# Fitting a minibinder to a PemK/MazF family toxin

The surface this binder covers, on a type II toxin-antitoxin system PemK/MazF family toxin, is a spread of aromatic and aliphatic side chains, broken by polar groups and bordered by positive charge. An 84-residue helical minibinder lies across it. Every structure and outcome described here is a computed prediction, untested by experiment.

Target sequence: MAEKSPKISPYVPNQQDIIYIDFNPSVGHEIRKRRPALVLSNQGYSRMTHLVVVAPITHAMNNSLRESGFLIRVNNDKIDGFVNPLQFFTYDFQSHHAEFVSVLDTPSFVRAKQTITDILN

Starting binder: GEEEEEDPADEFLRVLLSPDPTLEELERAARRSQALAVEGVPEELREDPEVRAVLRAQARVLERAVRARAAELLRRARERARRQ

The predicted pose of the binder on its target:
Amino acid sequence: MAEKSPKISPYVPNQQDIIYIDFNPSVGHEIRKRRPALVLSNQGYSRMTHLVVVAPITHAMNNSLRESGFLIRVNNDKIDGFVNPLQFFTYDFQSHHAEFVSVLDTPSFVRAKQTITDILN
Amino acid sequence: GEEEEEDPADEFLRVLLSPDPTLEELERAARRSQALAVEGVPEELREDPEVRAVLRAQARVLERAVRARAAELLRRARERARRQ
């Protein structure tokens, strides 16, 4: 049981982290796909439940996606893409192999939260 | 891109922003995205209040995005009919 080292605290996702995590496939496909994502949940929730709530980060694919205005650009040395705030996933972060990458800059995180809040209100 | 490169996490976004989706296509994509979100949750945690709240928030986000896009498409169709 490789990831069950005693006394070592595994990574617990923190809000605003950018992580790699294994996403479930669509119906009819069998292979999880490892992709970057933005952590939306707070760390206390993850510690208590072993769950993380994430929004996926996608590559810019075409002009329509770039022109939409609601995608949030991730602009750092490790990840190049856009946060999609319209899709949330809740996964067990250990069984989906969550791995810390970086922390999203605060202005971009505020924009992501604001976009989600605006849609819900 | 590759036909198999499209991640299901991006399907709703792609359909939403396609040039002229039908309402049926929008609603189907939203249902698939909701199902994908639900399927990520371990069954034993499905009753957790915060998990349920997140799943409801997901459904609400998808529904509002569909409604906004459908309204935009309807406005465009009415404009075309008046000009023809």

Mutations are always in the binder, and target residues are labelled as such. Each mutant is built from and compared with the incumbent, the best design so far. Its mutations carry forward only if it becomes the new incumbent.

## Helices 1 and 3 and their neighbouring loops

Q: What happens when L17M in helix 1 joins A57M and Q58N in helix 3?

A: The mutant ranks far worse. Q58 hydrogen-bonds to target Q87 and the backbone of target L86 and F88; the shorter asparagine keeps only the F88 bond. M17 loses target S64 and F70, while M57 adds target F88. Lost reach at 58 is a plausible cause, though not an isolated one.

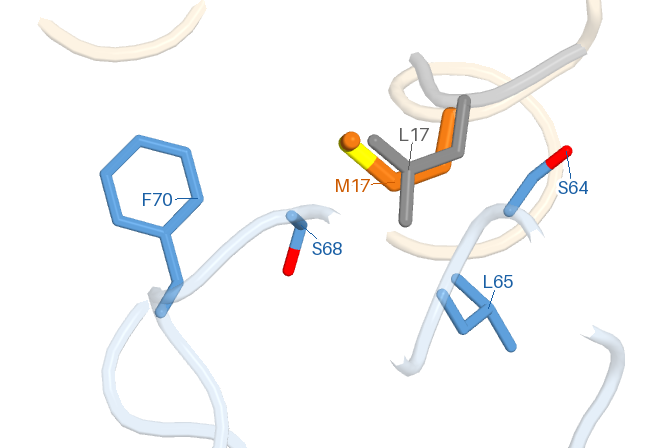
L17M beside target S64, L65, S68 and F70, with the old side chain gray, the new one orange and target residues blue. Only one of the repeated predictions is pictured each time, with dashes for its possible hydrogen bonds; the text counts only contacts that most of the models share.

Q: How does D7K, in the loop before helix 1, fare?

A: It is predicted to impair binding severely. D7 forms a salt bridge with target R35, and with lysine there the binder cannot be placed reliably. Repulsion between positive charges is the likely reason.

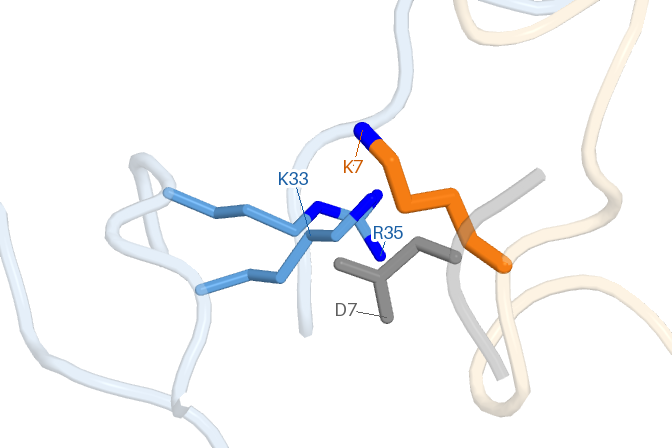
D7K with target K33 and R35.

Q: What do V54K, Q58N and R60K do together in helix 3?

A: They rank far worse, and the binding position becomes uncertain. In the incumbent, V54 nestles against target V53 and F88, Q58 bonds to target backbone, and R60 meets target L120. Burying a charge at 54 or shortening 58 could each be costly.

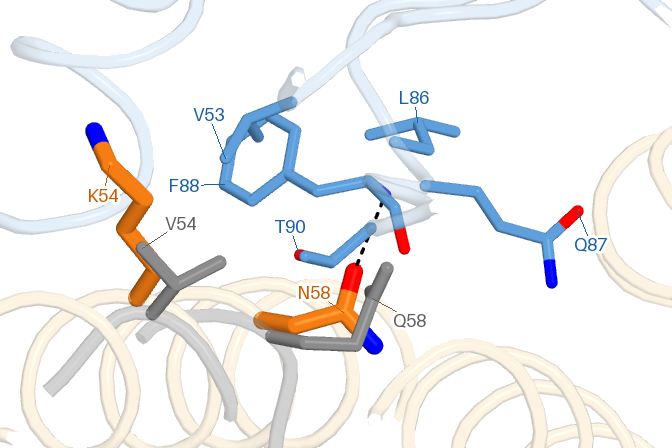
Q58N and V54K among target V53, L86, Q87 and F88.

Q: Does A9E in helix 1 matter?

A: It is predicted to be harmless, but no gain. Glutamate keeps alanine's contacts with target P56 and F89, reaches target F23 and pairs with target R35. The cost of partly burying a carboxylate may cancel these additions.

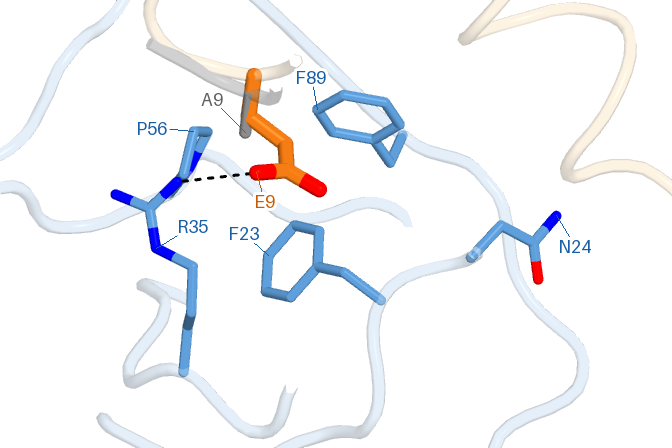
A9E near target F23, R35, P56 and F89.

Q: What about A68I in helix 3?

A: This mutant ranks better and becomes the incumbent. Alanine has no stable target contact, and isoleucine only grazes target F70. Elsewhere, binder F12 gains target Q87, while S33 and Q58 lose hydrogen bonds to it. Extra hydrophobic bulk may help, but so light a touch explains little.

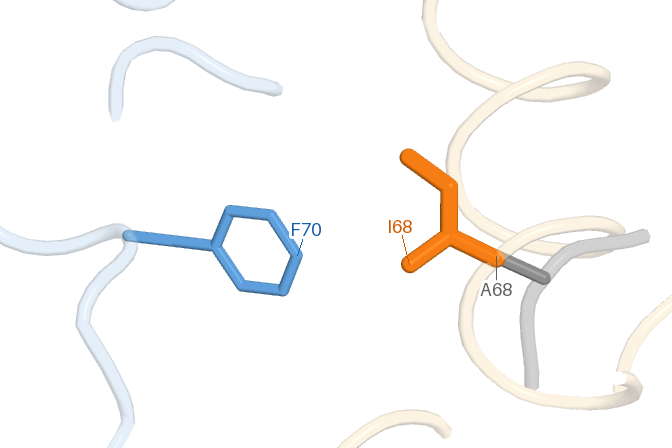
A68I beside target F70.

Q: How do D10E and L13E in helix 1 perform with the loop mutation E47G?

A: They are predicted to be very harmful, and the binder shifts. L13 lies against target L65, L71 and N84; glutamate gives these up for target T58. E10 pairs with target K33 instead of R35, and position 47 has no lasting contact either way. Charge in a largely hydrophobic site makes L13E the main suspect.

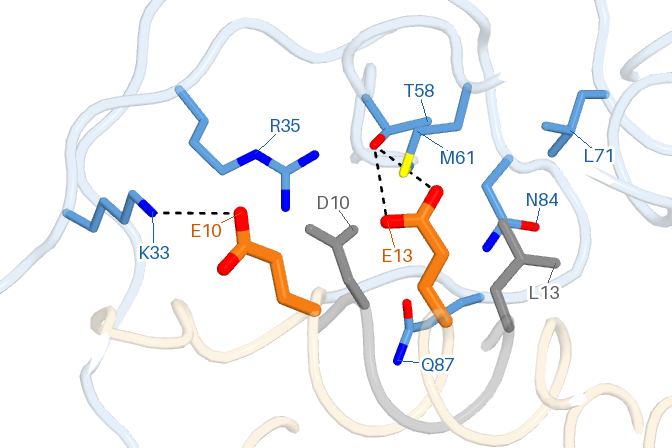
L13E and D10E with target K33, R35, T58, L71 and N84.

Q: And D10E with the loop mutation L45F and helix 3's I68V?

A: The ranking hardly moves. E10 rests on target T58 without the salt bridge to target R35, F45 adds target T49 alongside L51, and V68 no longer reaches target F70. Gains and losses may balance, or all be minor.

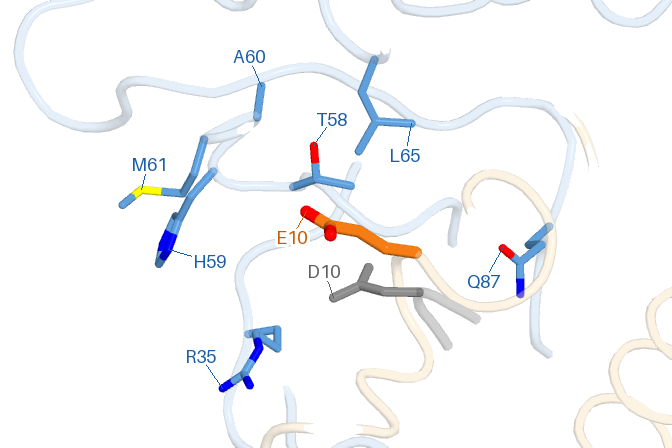
D10E near target R35 and T58.

Q: What follows from L17G, L45H and R64K, spanning helix 1, a loop and helix 3?

A: Predicted binding improves, and all three enter the incumbent. Glycine replaces leucine's packing on target L65 and S68 with a light touch on target S64 and L65, while binder L16 picks up that leucine. H45 retains target L51, and K64 adds a hydrogen bond to the backbone of target I119. No mutation can take sole credit.

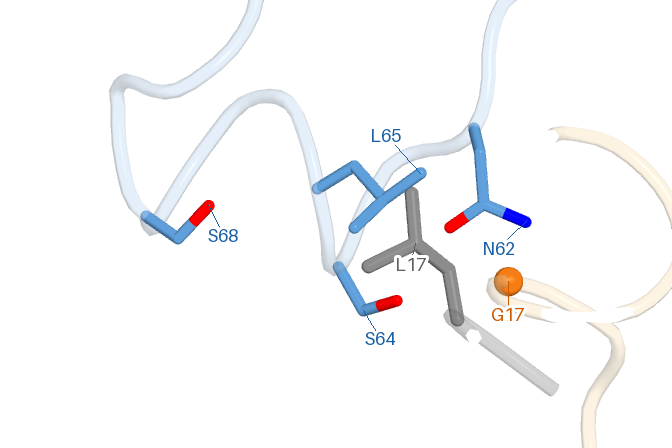
L17G beside target S64, L65 and S68.

## Helix 2 and the surrounding contacts

Q: What does G40S in helix 2 change?

A: The mutant ranks about level. Glycine only skims the target, whereas serine lies against target F89 and Y91 and bonds to the backbone of target T90. The new bond may simply replace one to water.

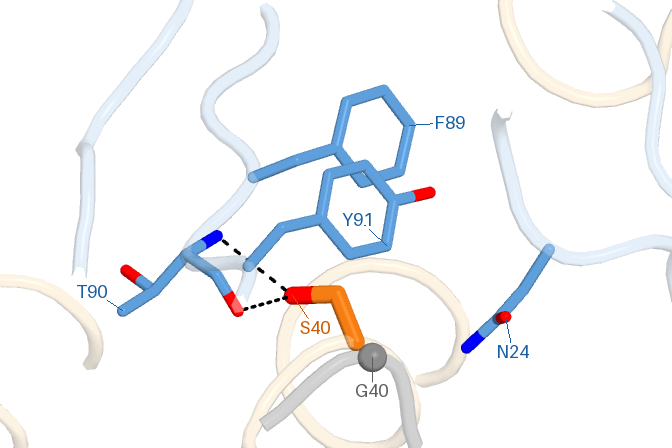
G40S with target F89, T90 and Y91.

Q: Suppose G40S comes with A9I and L36E?

A: The predicted effect is neutral. I9 extends alanine's contacts to target F23 and R35, S40 again bonds to target T90, and E36 in helix 2 meets target F89 as leucine does. Glutamate may suit that ring less well, offsetting gains elsewhere.

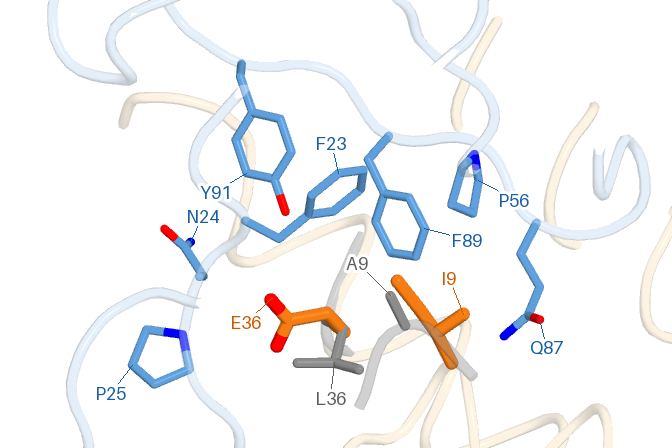
A9I and L36E around target F23, P56, F89 and Y91.

Q: How does S18H, in the loop after helix 1, compare?

A: It ranks much the same. Neither side chain holds a target contact, which probably explains the indifference.

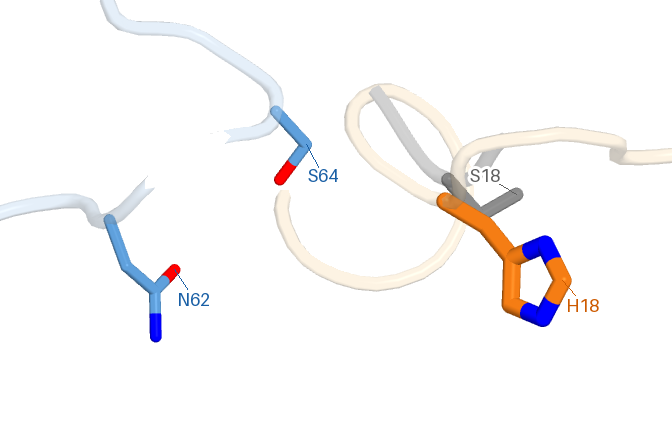
S18H near target N62 and S64.

Q: What comes of L16E, R32F and E50Y, one in each helix?

A: They are predicted to impair binding, and the binder docks differently. E16 leaves target L65 for target N62 and Q87, previously unengaged position 32 finds target F89, and Y50 adds target N42 and M48 to Y45. These contacts belong to another arrangement and apparently do not repay the disruption.

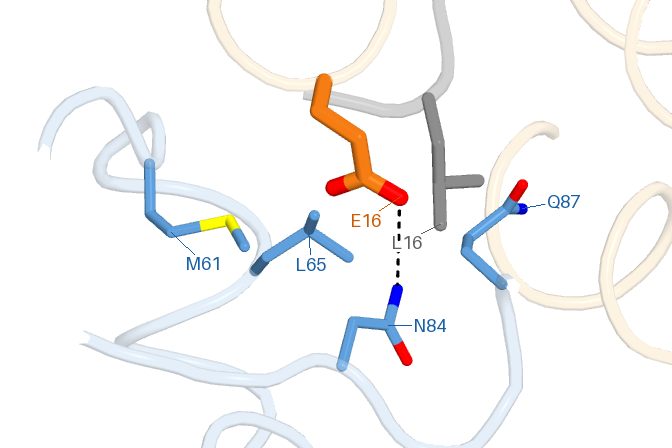
L16E with target M61, L65, N84 and Q87, the old binder overlaid on the new pose.

Q: What is the effect of D10S in helix 1?

A: It is predicted to be harmless. Aspartate pairs with target R35 and hydrogen-bonds to target T58, which serine merely brushes. This salt bridge appears dispensable, perhaps because binder D7 serves the same arginine.

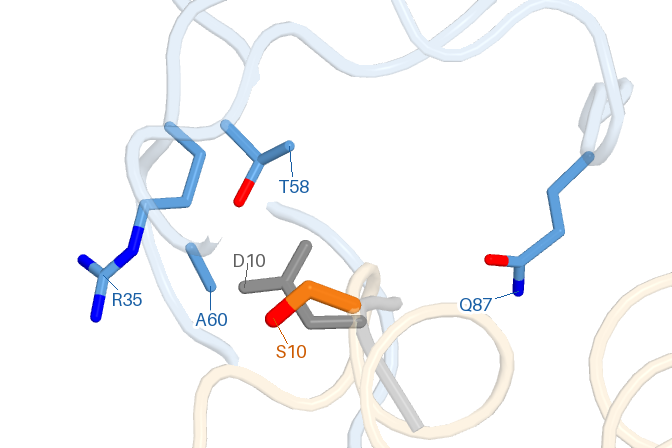
D10S beside target R35 and T58.

Q: Where do A9I and G40S land with R52Q in helix 3?

A: The trio ranks better and becomes the incumbent. I9 adds target F23 to P56 and F89, S40 settles against target Y91, and binder L13 trades target L71 for T58 and M61. Fuller hydrophobic packing may contribute, but A9I and G40S bring no gain alongside L36E. Position 52 has no stable contact before or after, so its role is unexplained.

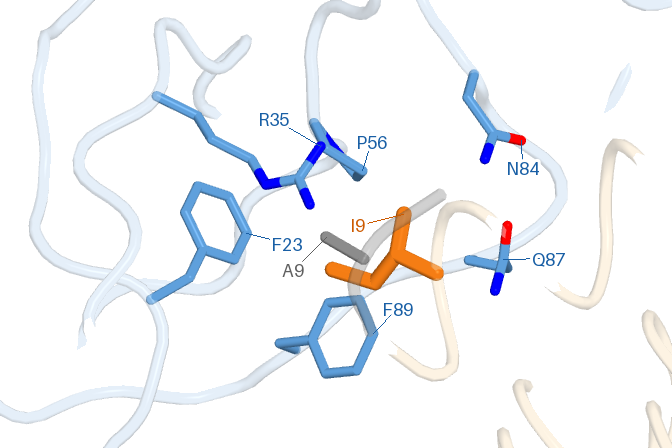
A9I among target F23, P56 and F89.

## The patch around target F88 and the interface rim

Q: How does I9M fare with Q58E and V61N in helix 3?

A: The mutant ranks far worse. M9 keeps isoleucine's partners, but E58 loses the bonds to the backbone of target L86 and F88; unlike glutamine, its charged side chain cannot donate hydrogen bonds. N61 gains backbone bonds yet loses target L120 and brings polarity into a greasy patch. Either helix 3 change could be responsible.

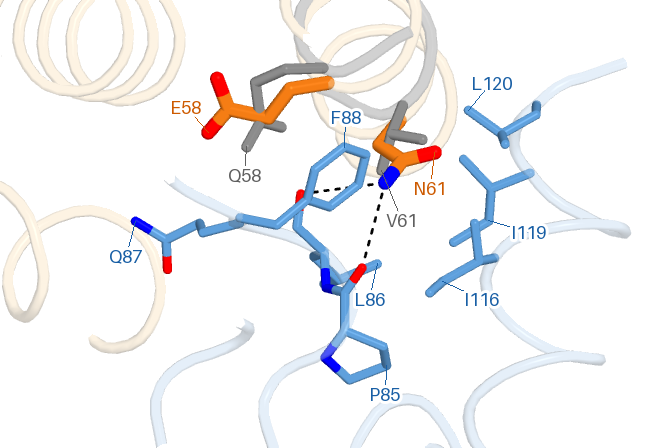
V61N and Q58E with target L86, F88, I119 and L120.

Q: What about L36E, A57S and Q58V?

A: Together they are predicted to be harmful. E36 retains target F89 and S57 adds target L120, but V58 keeps only packing against target F88. Valine's side chain cannot make glutamine's hydrogen bonds, which again casts suspicion on position 58.

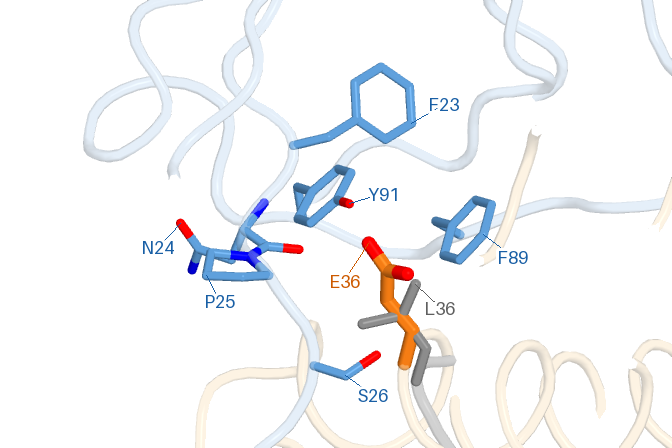
L36E near target F23, F89 and Y91.

Q: What results from G17S, A37V and V61W, spread over the three helices?

A: Predicted binding falls sharply. S17 exchanges a backbone bond with target S64 for contact with target N63 and L65, and V37 stays on target F89. W61 reaches target P85 and T115 but loses target L120, while binder F12 and L13 also shed contacts. Tryptophan may be too bulky for valine's site.

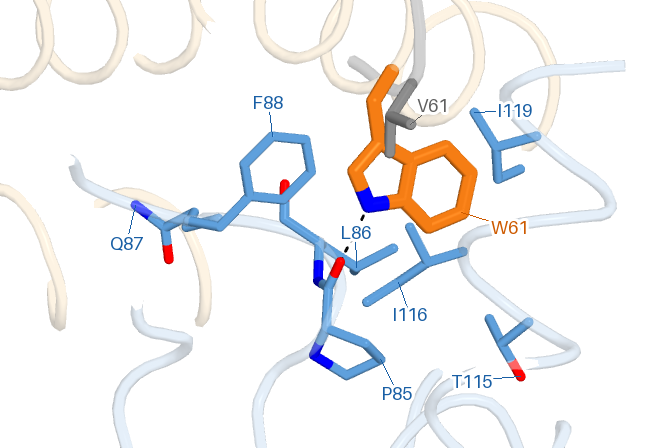
V61W among target P85, L86, F88, T115 and I119.

Q: Does E39D in helix 2 make a difference?

A: The ranking is essentially unchanged. Glutamate only grazes target S26 and H29, so the shorter aspartate probably gives up little by losing them.

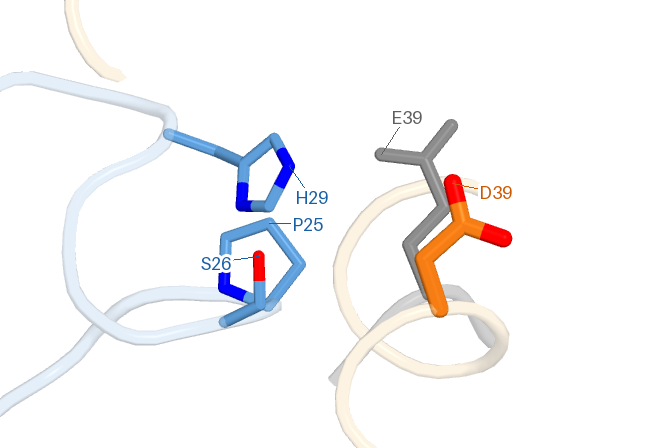
E39D near target S26 and H29.

Q: What happens when K64R restores arginine in helix 3?

A: The reversal ranks about the same. Arginine still leans on target I119 but lacks lysine's bond to its backbone. This suggests that R64K was not the main source of the earlier gain.

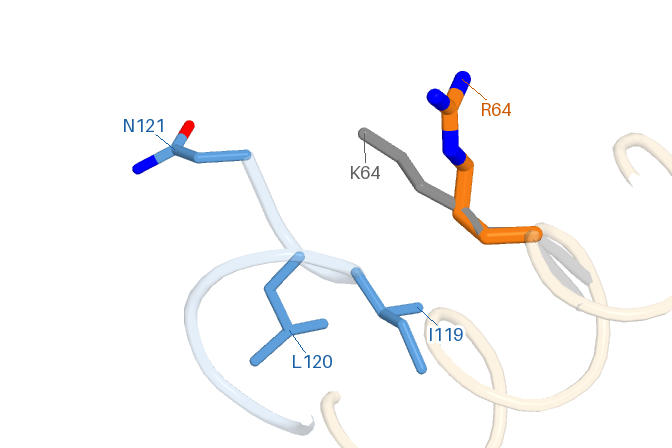
K64R beside target I119, L120 and N121.

## The whole interface

The best design carries A9I, L17G, G40S, L45H, R52Q, R64K and A68I. It ranks far better than the start, and its interface is predicted with confidence.

Final binder: GEEEEEDPIDEFLRVLGSPDPTLEELERAARRSQALAVESVPEEHREDPEVQAVLRAQARVLEKAVRIRAAELLRRARERARRQ

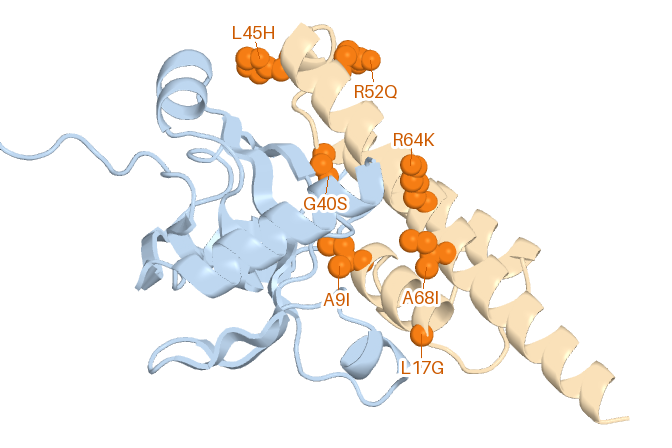
The final complex, with the target pale blue, the binder pale orange and side chains that differ from the start as orange spheres.

The predictions favor compact hydrophobic side chains at binder 54 and 61, flanking target F88, with glutamine at 58 to hydrogen-bond to the target backbone. Every mutant altering these positions ranks worse, though none changes one alone. They also favor aspartate at 7 facing target R35, and leucine at 13 against target L65.

The best design adds isoleucines at 9, against target F23, P56 and F89, and at 68, beside target F70; only A68I is predicted to help in isolation. Small residues fit at 17 and 40, and positions 10, 18, 39 and 64 tolerate the single swaps tried.

The clearest thing to avoid is positive charge at 7. Combined mutants also argue against charge at 13 or 54, a polar or bulky residue at 61, and any replacement at 58 that sacrifices its hydrogen bonds.